The nanobody studied here covers a patch of aromatic-L-amino-acid decarboxylase formed by two loops, the neighbouring helices and the tail of the chain shown. The patch is rich in charged side chains, with a few nonpolar ones among them.

Target sequence: MERNVALVNLKVSQTFPFHSIFSVFFCRNIKLAKEFEKLVLEDKRFEISFDVIMALVCFRLKGTNEINEKLLKLISEDGRIHIVPSNFKEKYYLRFAVCATSTTSEHVQFAWKVITEMTDKLKV

Starting nanobody: QVQLVESGGGLVQPGGRLRLSCAASGFTSNDYLVQWYRQSPGTERELVAAINPDGDSTDYGDSVKGRFTISRDNAKTTVYLEMNSLKPEDTATYYCSALSKYDDYWGRGTQVTVSS

Predicted starting complex, target first:
């Protein structure tokens, strides 16, 4: 899985005006981020930040900052996906960003599967 | 019907101690995380402590670490919060919750007041 935190992926095609290409990528990426958000909200162990906008989902396990740091460590050691942390109002969040043009619904589903597998390993 | 009932709250002087209980009923198994939260009026709920289903892993909020102890008796389906060295800033309504992938249950809360 490709991973990007802060970059807007640009894909220019000779068949699209420049602003139309950006609009297609943003709408698609927002739809994929909403798919991820839905998966997160279906699992009662997790919560999201109310500041979720655009193609970015900030989520965490209900619990301490320490357990969320442990989750990120497990995910990073596993290596199949890349998630970055964020701090907001003294809470440690994990950030899922849809930035790559190659990201698909299958990649979103896979990412969530990996996250829940690592969560099951925490035993907390 | 699933139910969580907190008890053991009350008025105590600074430096005192209290023991809260969270009695669970109606659950089909003990396979859930239990957390204690607290809230004062006008503030967000703050996580106090957590204990895993087996009772062998615990975690604490920074403000209570070293003073509070969470424990679990699965035979009695009850979770405890031992609160030592209480401070006025510990004054709040304390809630227990039972959390799993599918369920997020809450008790009604018990008041703890730390005041001279």
């Amino acid at each position: 899985m490709e991973r990007n935190v802060a970059l807007v992926n640009l894909k220019v095609s000779q068949t699209f005006p420049f602003h139309s290409i950006f609009s297609v990528f943003f709408c698609r990426n927002i739809k994929l981020a909403k798919e991820f958000e839905k998966l997160v909200l279906e699992d009662k162990r997790f919560e999201i930040s109310f500041d979720v906008i655009m193609a970015l989902v900030c989520f965490r396990l209900k619990g301490t900052n320490e357990i969320n740091e442990k989750l990120l460590k497990l995910i990073s050691e596993d290596g199949r996906i890349h998630i970055v942390p964020s701090n907001f109002k003294e809470k440690y969040y994990l950030r899922f960003a849809v930035c790559a043009t190659s990201t698909t619904s299958e990649h979103v589903q896979f990412a969530w599967k990996v996250i829940t597998e690592m969560t099951d390993k925490l035993k907390v | 019907q699933v139910q969580l009932v907190e008890s053991g709250g009350g008025l105590v002087q600074p430096g005192g101690r209290l023991r809260l209980s969270c009695a669970a009923s109606g659950f089909t198994s003990n396979d859930y995380l239990v957390q204690w939260y607290r809230q004062s009026p006008g503030t967000e709920r703050e996580l106090v402590a957590a204990i895993n289903p087996d009772g062998d892993s615990t975690d604490y909020g920074d403000s209570v670490k070293g003073r509070f102890t969470i424990s679990r008796d699965n035979a009695k389906t009850t979770v405890y919060l031992e609160m030592n060295s209480l401070k006025p800033e510990d004054t709040a309504t304390y809630y227990c919750s039972a959390l799993s992938k599918y369920d997020d249950y809450w008790g009604r809360g018990t008041q703890v007041t730390v005041s001279s």

All structures here are predictions, and every effect on binding is judged from those models rather than measured. Residues are numbered sequentially along each chain, not by an antibody scheme. Each variant is built on the current lead, initially the starting nanobody, and compared with it.

Problem: What does Gln35Tyr, in the nanobody's CDR1, do to binding?

Solution: It is predicted to be very harmful. Gln35 hydrogen-bonds to the backbone of target Lys62, whereas the variant has no reliable placement on the target. The bulkier ring may be hard to accommodate in these surroundings, and the starting design stays.

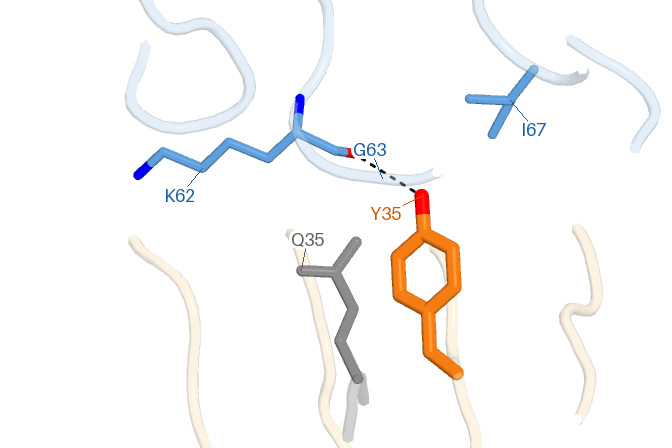
Gln35Tyr near target Lys62, Gly63 and Ile67, with the old side chain gray, the new one orange and target residues blue. Only one of the repeated predictions is pictured each time, with dashes for its possible hydrogen bonds; the text goes by what most predictions agree on, which may be fewer bonds.

Problem: How does Lys101Leu, in CDR3, fare?

Solution: Predicted affinity falls sharply. Lys101 lies against target Asp43 and Arg45, and its backbone hydrogen-bonds to that of target Lys44. Leucine removes a positive charge near Arg45, yet no dependable complex emerges. The lysine's reach, or its charge beside Asp43, may outweigh that repulsion.

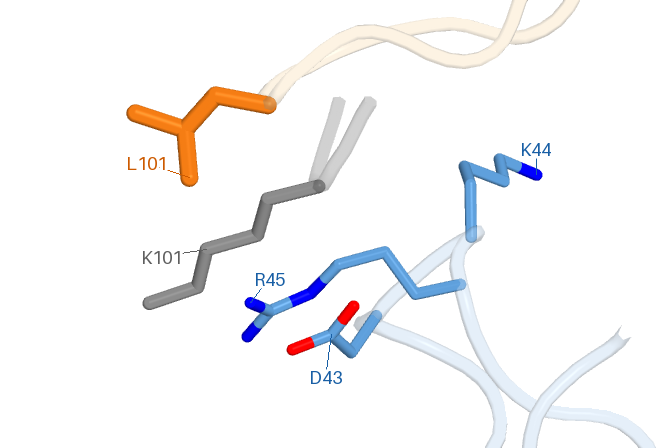
Lys101Leu laid onto the earlier design's pose, beside target Asp43, Lys44 and Arg45.

Problem: What follows from Ser100Gln, also in CDR3?

Solution: The variant is expected to be a much weaker binder. Ser100 only grazes target Lys44 and Arg45, but with glutamine the model cannot settle on a binding position. Such slight contacts do not explain the loss.

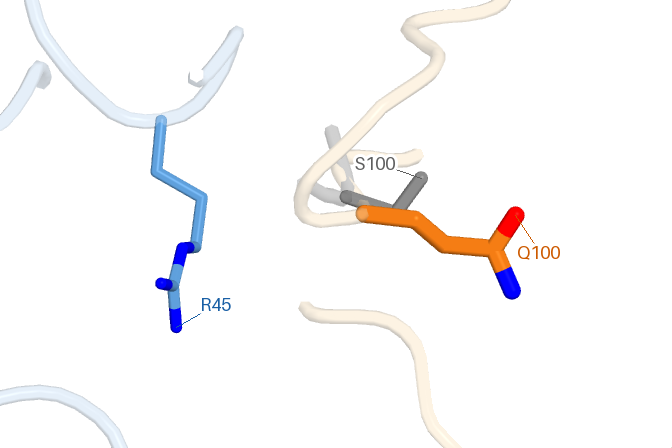
Ser100Gln beside target Arg45.

Problem: How does Lys101Gln compare with the current lead?

Solution: It is predicted to be strongly deleterious, and its docking is uncertain. Glutamine is polar and unbranched near the backbone, yet it replaces lysine no better than leucine does. Both are shorter and uncharged, which suggests that length or charge matters against target Asp43 and Arg45.

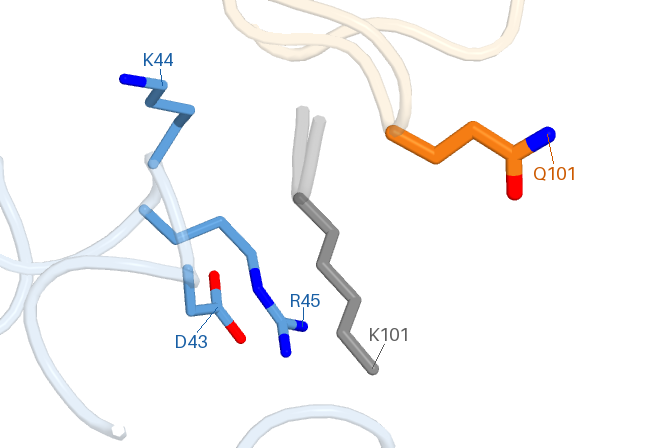
Lys101Gln laid onto the earlier design's pose, with target Asp43, Lys44 and Arg45.

Problem: What is the effect of Ser100Asn?

Solution: Predicted affinity rises, and this variant becomes the current lead. Like serine, asparagine just brushes target Lys44 and Arg45, so no new contact accounts for the gain. A short polar side chain may support the shape of CDR3 in a way the longer glutamine cannot.

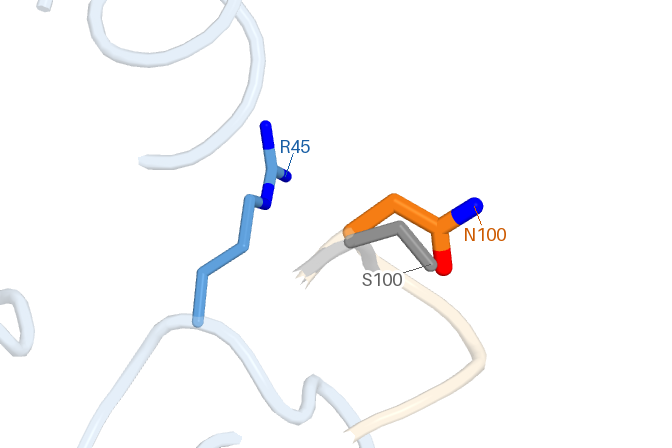
Ser100Asn beside target Arg45.

Problem: What happens with Asn52Ile, in CDR2?

Solution: The variant is predicted to bind far worse and is dropped. Asn52 rests on target Val124, and isoleucine leaves no credible bound arrangement. Although valine is a nonpolar neighbour, the exposed backbone of the target's tail may need a polar partner.

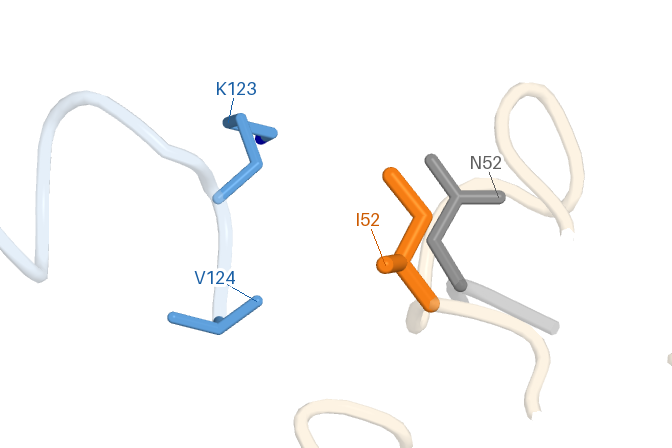
Asn52Ile near target Lys123 and Val124.

Problem: How do Leu33Phe in CDR1 and Asn100Phe in CDR3 behave together?

Solution: The pair is predicted to be very harmful. In the current lead, Leu33 packs against target Val124 while Asn100 skims target Lys44 and Arg45. The variant cannot be placed with confidence. Either ring could cause crowding, and their effects cannot be separated.

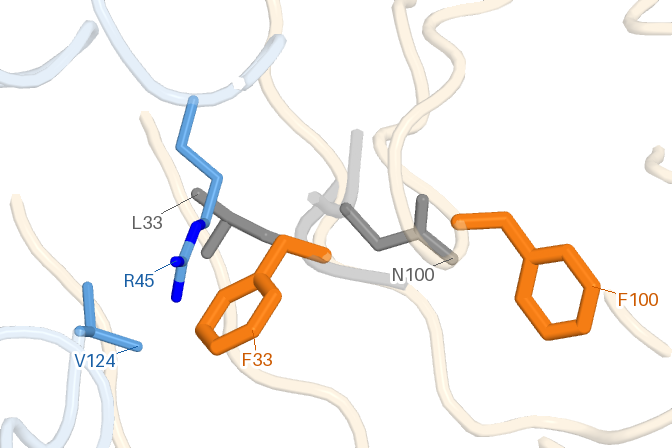
Leu33Phe and Asn100Phe laid onto the earlier design's pose, with target Arg45 and Val124.

Problem: What does Leu33Asn do?

Solution: It is predicted to be neutral, so Leu33 stays. Asparagine keeps leucine's packing against target Val124 and adds a hydrogen bond to that residue's backbone. The bond may only repay the cost of taking a polar group out of water.

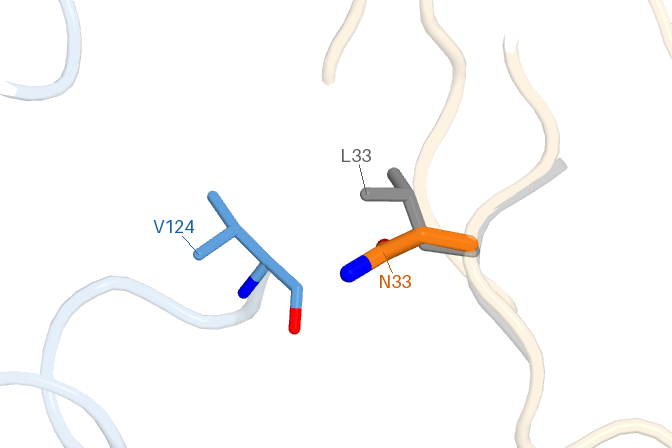
Leu33Asn beside target Val124.

Problem: How does binding respond to Asp103Gly, in CDR3?

Solution: Predicted affinity falls steeply. Asp103 makes only glancing contact with target Lys44, yet the glycine variant has no trustworthy pose. Direct contacts do not explain this. A looser loop, or less negative charge near a basic patch, might.

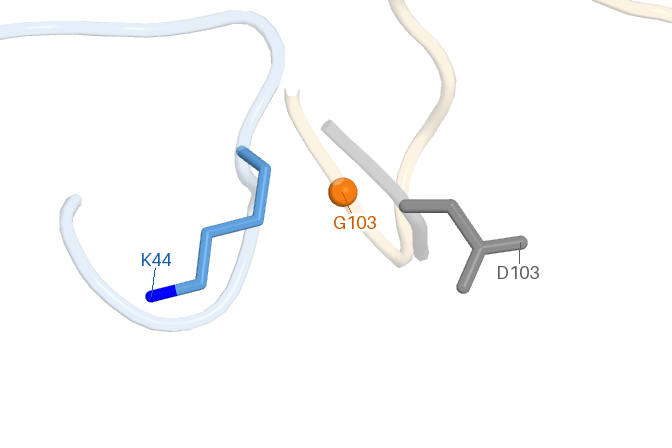
Asp103Gly near target Lys44.

Problem: What comes of combining Tyr102Asp and Asp103Lys in CDR3?

Solution: The combination is predicted to be deleterious and is not kept. Both positions remain at the fringe of target Lys44, but the binder's Leu99 loses its packing against target Lys44 and Lys62. Binder Lys101 also moves away from the like charge of target Arg45, evidently without enough benefit. The loop appears to shift, though neither substitution can be singled out.

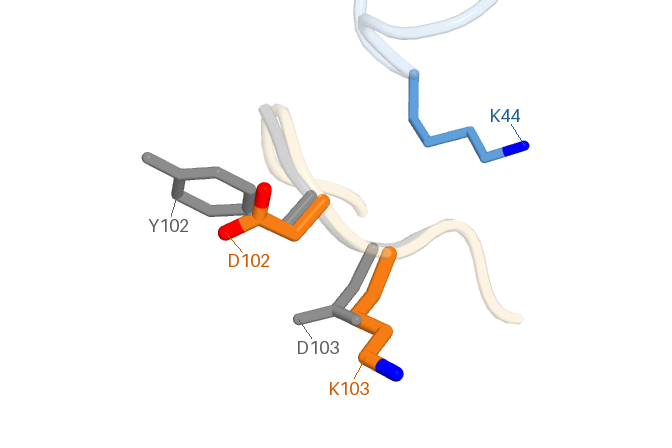
Tyr102Asp and Asp103Lys near target Lys44.

Problem: What does Ala50Met, in CDR2, change?

Solution: It is predicted to be helpful and joins Asn100 in the current lead. Alanine has no consistent contact with the target, while methionine reaches target Gly63 and Ile67. Its flexible, nonpolar chain plausibly fills space between a glycine, which has no side chain, and a hydrophobic helix residue.

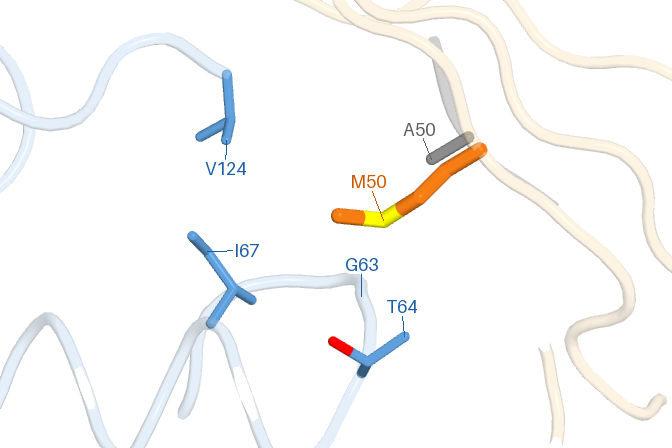
Ala50Met with target Gly63, Thr64, Ile67 and Val124.

Problem: How do Leu33Val and Gln35Tyr fare as a pair in CDR1?

Solution: The variant is expected to be a weaker binder, and the current lead stands. Leu33 here just touches target Lys62, while valine packs on target Val124. Tyr35 preserves glutamine's hydrogen bond to the Lys62 backbone and adds packing against that residue. However, the binder's Met50 loses target Ile67, which may offset these gains. Tyrosine can therefore be accommodated in this setting, though neither variant carrying it improves on its parent.

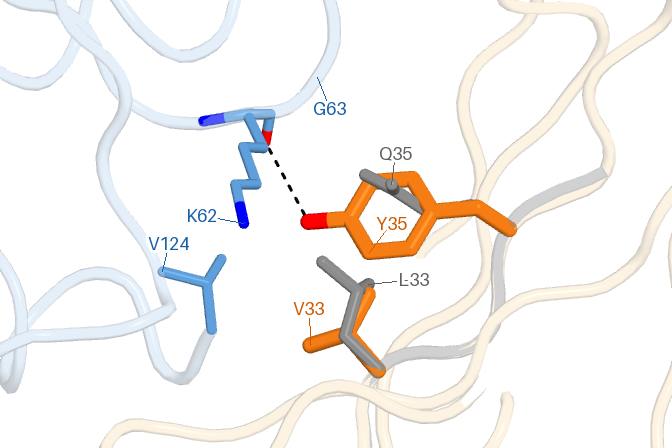
Leu33Val and Gln35Tyr with target Lys62, Gly63 and Val124.

Problem: What is the result of Ser57Leu with Asp59Tyr, both in CDR2?

Solution: Predicted affinity rises, and both substitutions enter the current lead. Asp59 hydrogen-bonds to target Thr64 but sits near the like charge of target Glu66. Tyrosine gives up that bond, removes the repulsion, lies across target Thr64, Glu66 and Ile67, and hydrogen-bonds to target Lys70. Ser57 grazes target Lys123, and leucine only lightly touches this and target Leu122. The contacts point toward tyrosine, but neither substitution is tested alone.

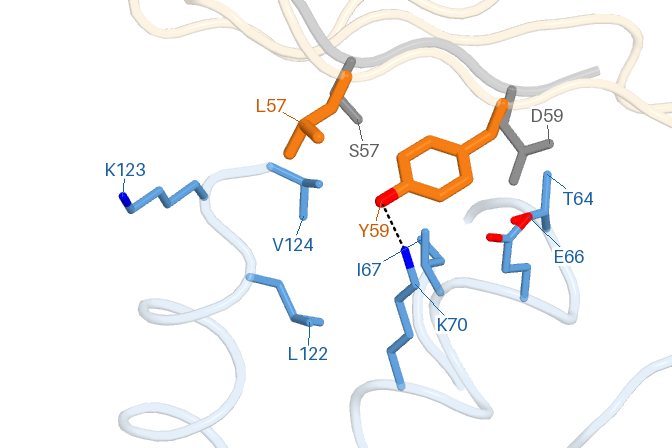
Ser57Leu and Asp59Tyr with target Thr64, Glu66, Ile67, Lys70, Leu122 and Lys123.

Problem: What do Gln35Glu in CDR1 and Leu57Trp in CDR2 do together?

Solution: They are predicted to be strongly deleterious, and no convincing complex forms in the model. Glutamate lacks the amide donor that Gln35 can offer the backbone of target Lys62. Tryptophan adds much bulk where Leu57 skims target Leu122 and Lys123. Either could be responsible.

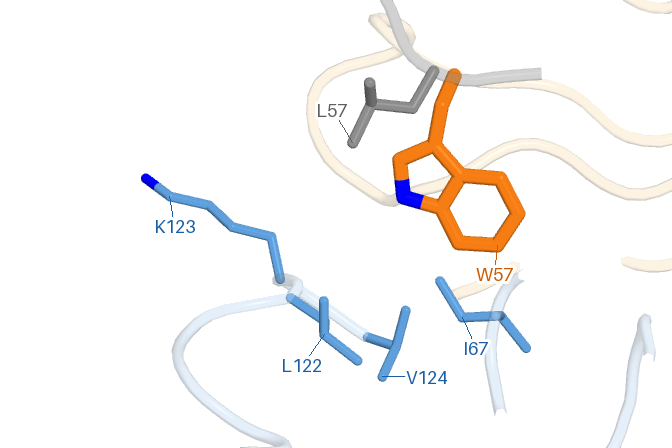
Leu57Trp near target Ile67, Leu122, Lys123 and Val124.

Problem: How does Tyr59Arg in CDR2 perform alongside Tyr102Asp in CDR3?

Solution: This variant is predicted to bind worse. Arginine still packs on target Thr64 and Glu66 and forms a salt bridge with the latter. But it loses tyrosine's contact with target Ile67 and puts a like charge in place of the hydrogen bond to target Lys70. Position 102 stays marginal to target Lys44. Elsewhere, binder Met50, Pro53 and Lys101 lose their packing on target Ile67, Val124 and Arg45, respectively. The cost cannot be divided between the two substitutions.

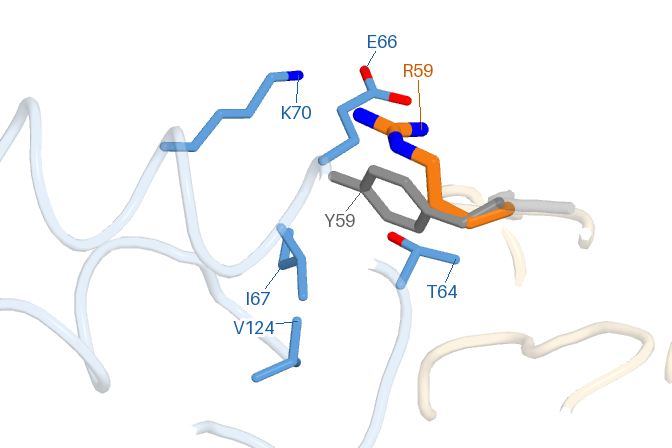
Tyr59Arg with target Thr64, Glu66, Ile67 and Lys70.

Problem: What is the effect of Pro53Phe, in CDR2?

Solution: It is predicted to be harmful, so proline stays. Pro53 rests on target Val124. Phenylalanine packs on both Val124 and target Lys123 and makes a backbone hydrogen bond with the lysine, which also gains a salt bridge to binder Asp54. Meanwhile, binder Asn52 loses its packing on Val124, and binder Lys101 its packing on target Arg45. Proline's rigidity may keep the wider interface aligned.

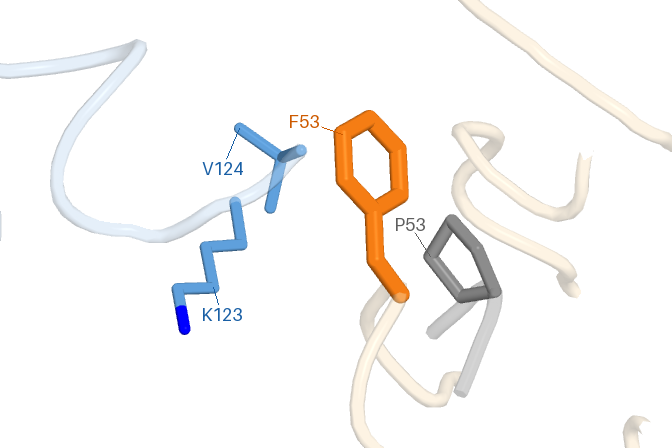
Pro53Phe beside target Lys123 and Val124.

Problem: How does Asn52Lys, in CDR2, affect binding?

Solution: Predicted affinity falls greatly, and the binding position becomes uncertain. In the current lead, Asn52 hydrogen-bonds to the backbone of target Lys123 and packs on target Val124. Lysine is longer and brings a positive charge toward Lys123. Taken with the isoleucine result, this suggests a need for a compact, neutral, polar residue.

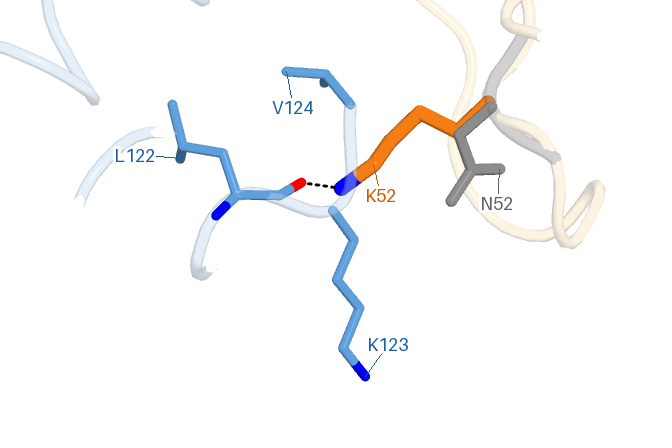
Asn52Lys near target Leu122, Lys123 and Val124.

Problem: What happens with Asp104Gly, in CDR3?

Solution: The variant is expected to be a weaker binder and is set aside. Asp104 forms a salt bridge with target Lys62, whereas glycine merely brushes target Lys44. Binder Leu99 also loses its packing on Lys44, so the aspartate probably both pairs a charge and steadies the loop.

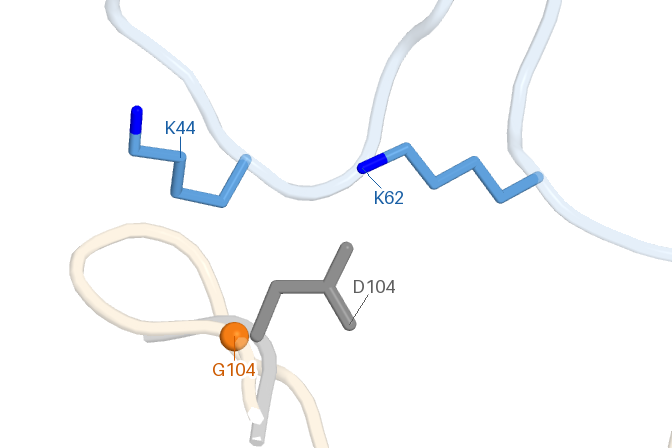
Asp104Gly with target Lys44 and Lys62.

The best design overall carries Ala50Met, Ser57Leu, Asp59Tyr and Ser100Asn. It is predicted to bind far better than the starting nanobody, though confidence in its modelled interface is only moderate.

Final nanobody: QVQLVESGGGLVQPGGRLRLSCAASGFTSNDYLVQWYRQSPGTERELVAMINPDGDLTYYGDSVKGRFTISRDNAKTTVYLEMNSLKPEDTATYYCSALNKYDDYWGRGTQVTVSS

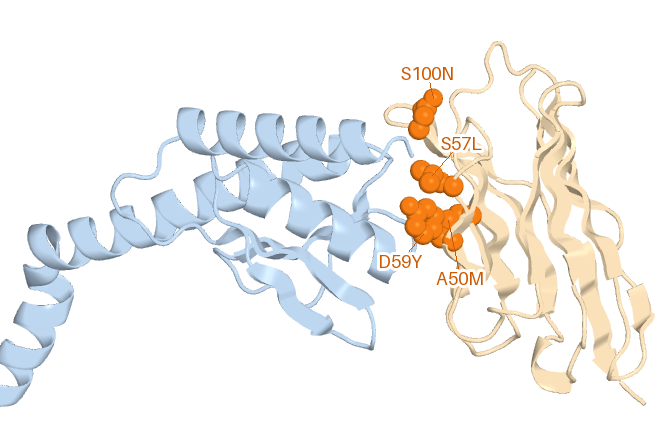
The whole final complex, with the target pale blue, the binder pale orange and the side chains that differ from the start as orange spheres.

Against the target's charged stretch from Asp43 to Arg45, and its Lys62, the predictions favor keeping the binder's Leu99 for packing, Lys101 for its long, charged side chain and Asp104 for a salt bridge. They prefer a short polar residue at binder position 100, with asparagine the best tried, and retain Tyr102 and Asp103 despite their slight contacts.

Along target Lys62 to Lys70, the favored binder offers a neutral hydrogen-bond donor in Gln35, nonpolar packing from framework Leu47 and from Met50, and an aromatic ring with a polar tip in Tyr59, which arrives together with the peripheral Leu57. At the target's Lys123 and Val124, the predictions favor the compact amide of Asn52, the rigid Pro53 and a medium-sized residue at position 33, either leucine or asparagine.

The predictions disfavor glycine at binder positions 103 and 104, leucine or glutamine at 101, glutamine at 100, and isoleucine or lysine at 52. No variant with a new aromatic ring at 33, 35, 53, 57 or 100 comes out ahead, although several carry a second substitution. Above all, they warn against gaining a local hydrogen bond or salt bridge at the expense of packing elsewhere, particularly on target Ile67, Val124 and Arg45.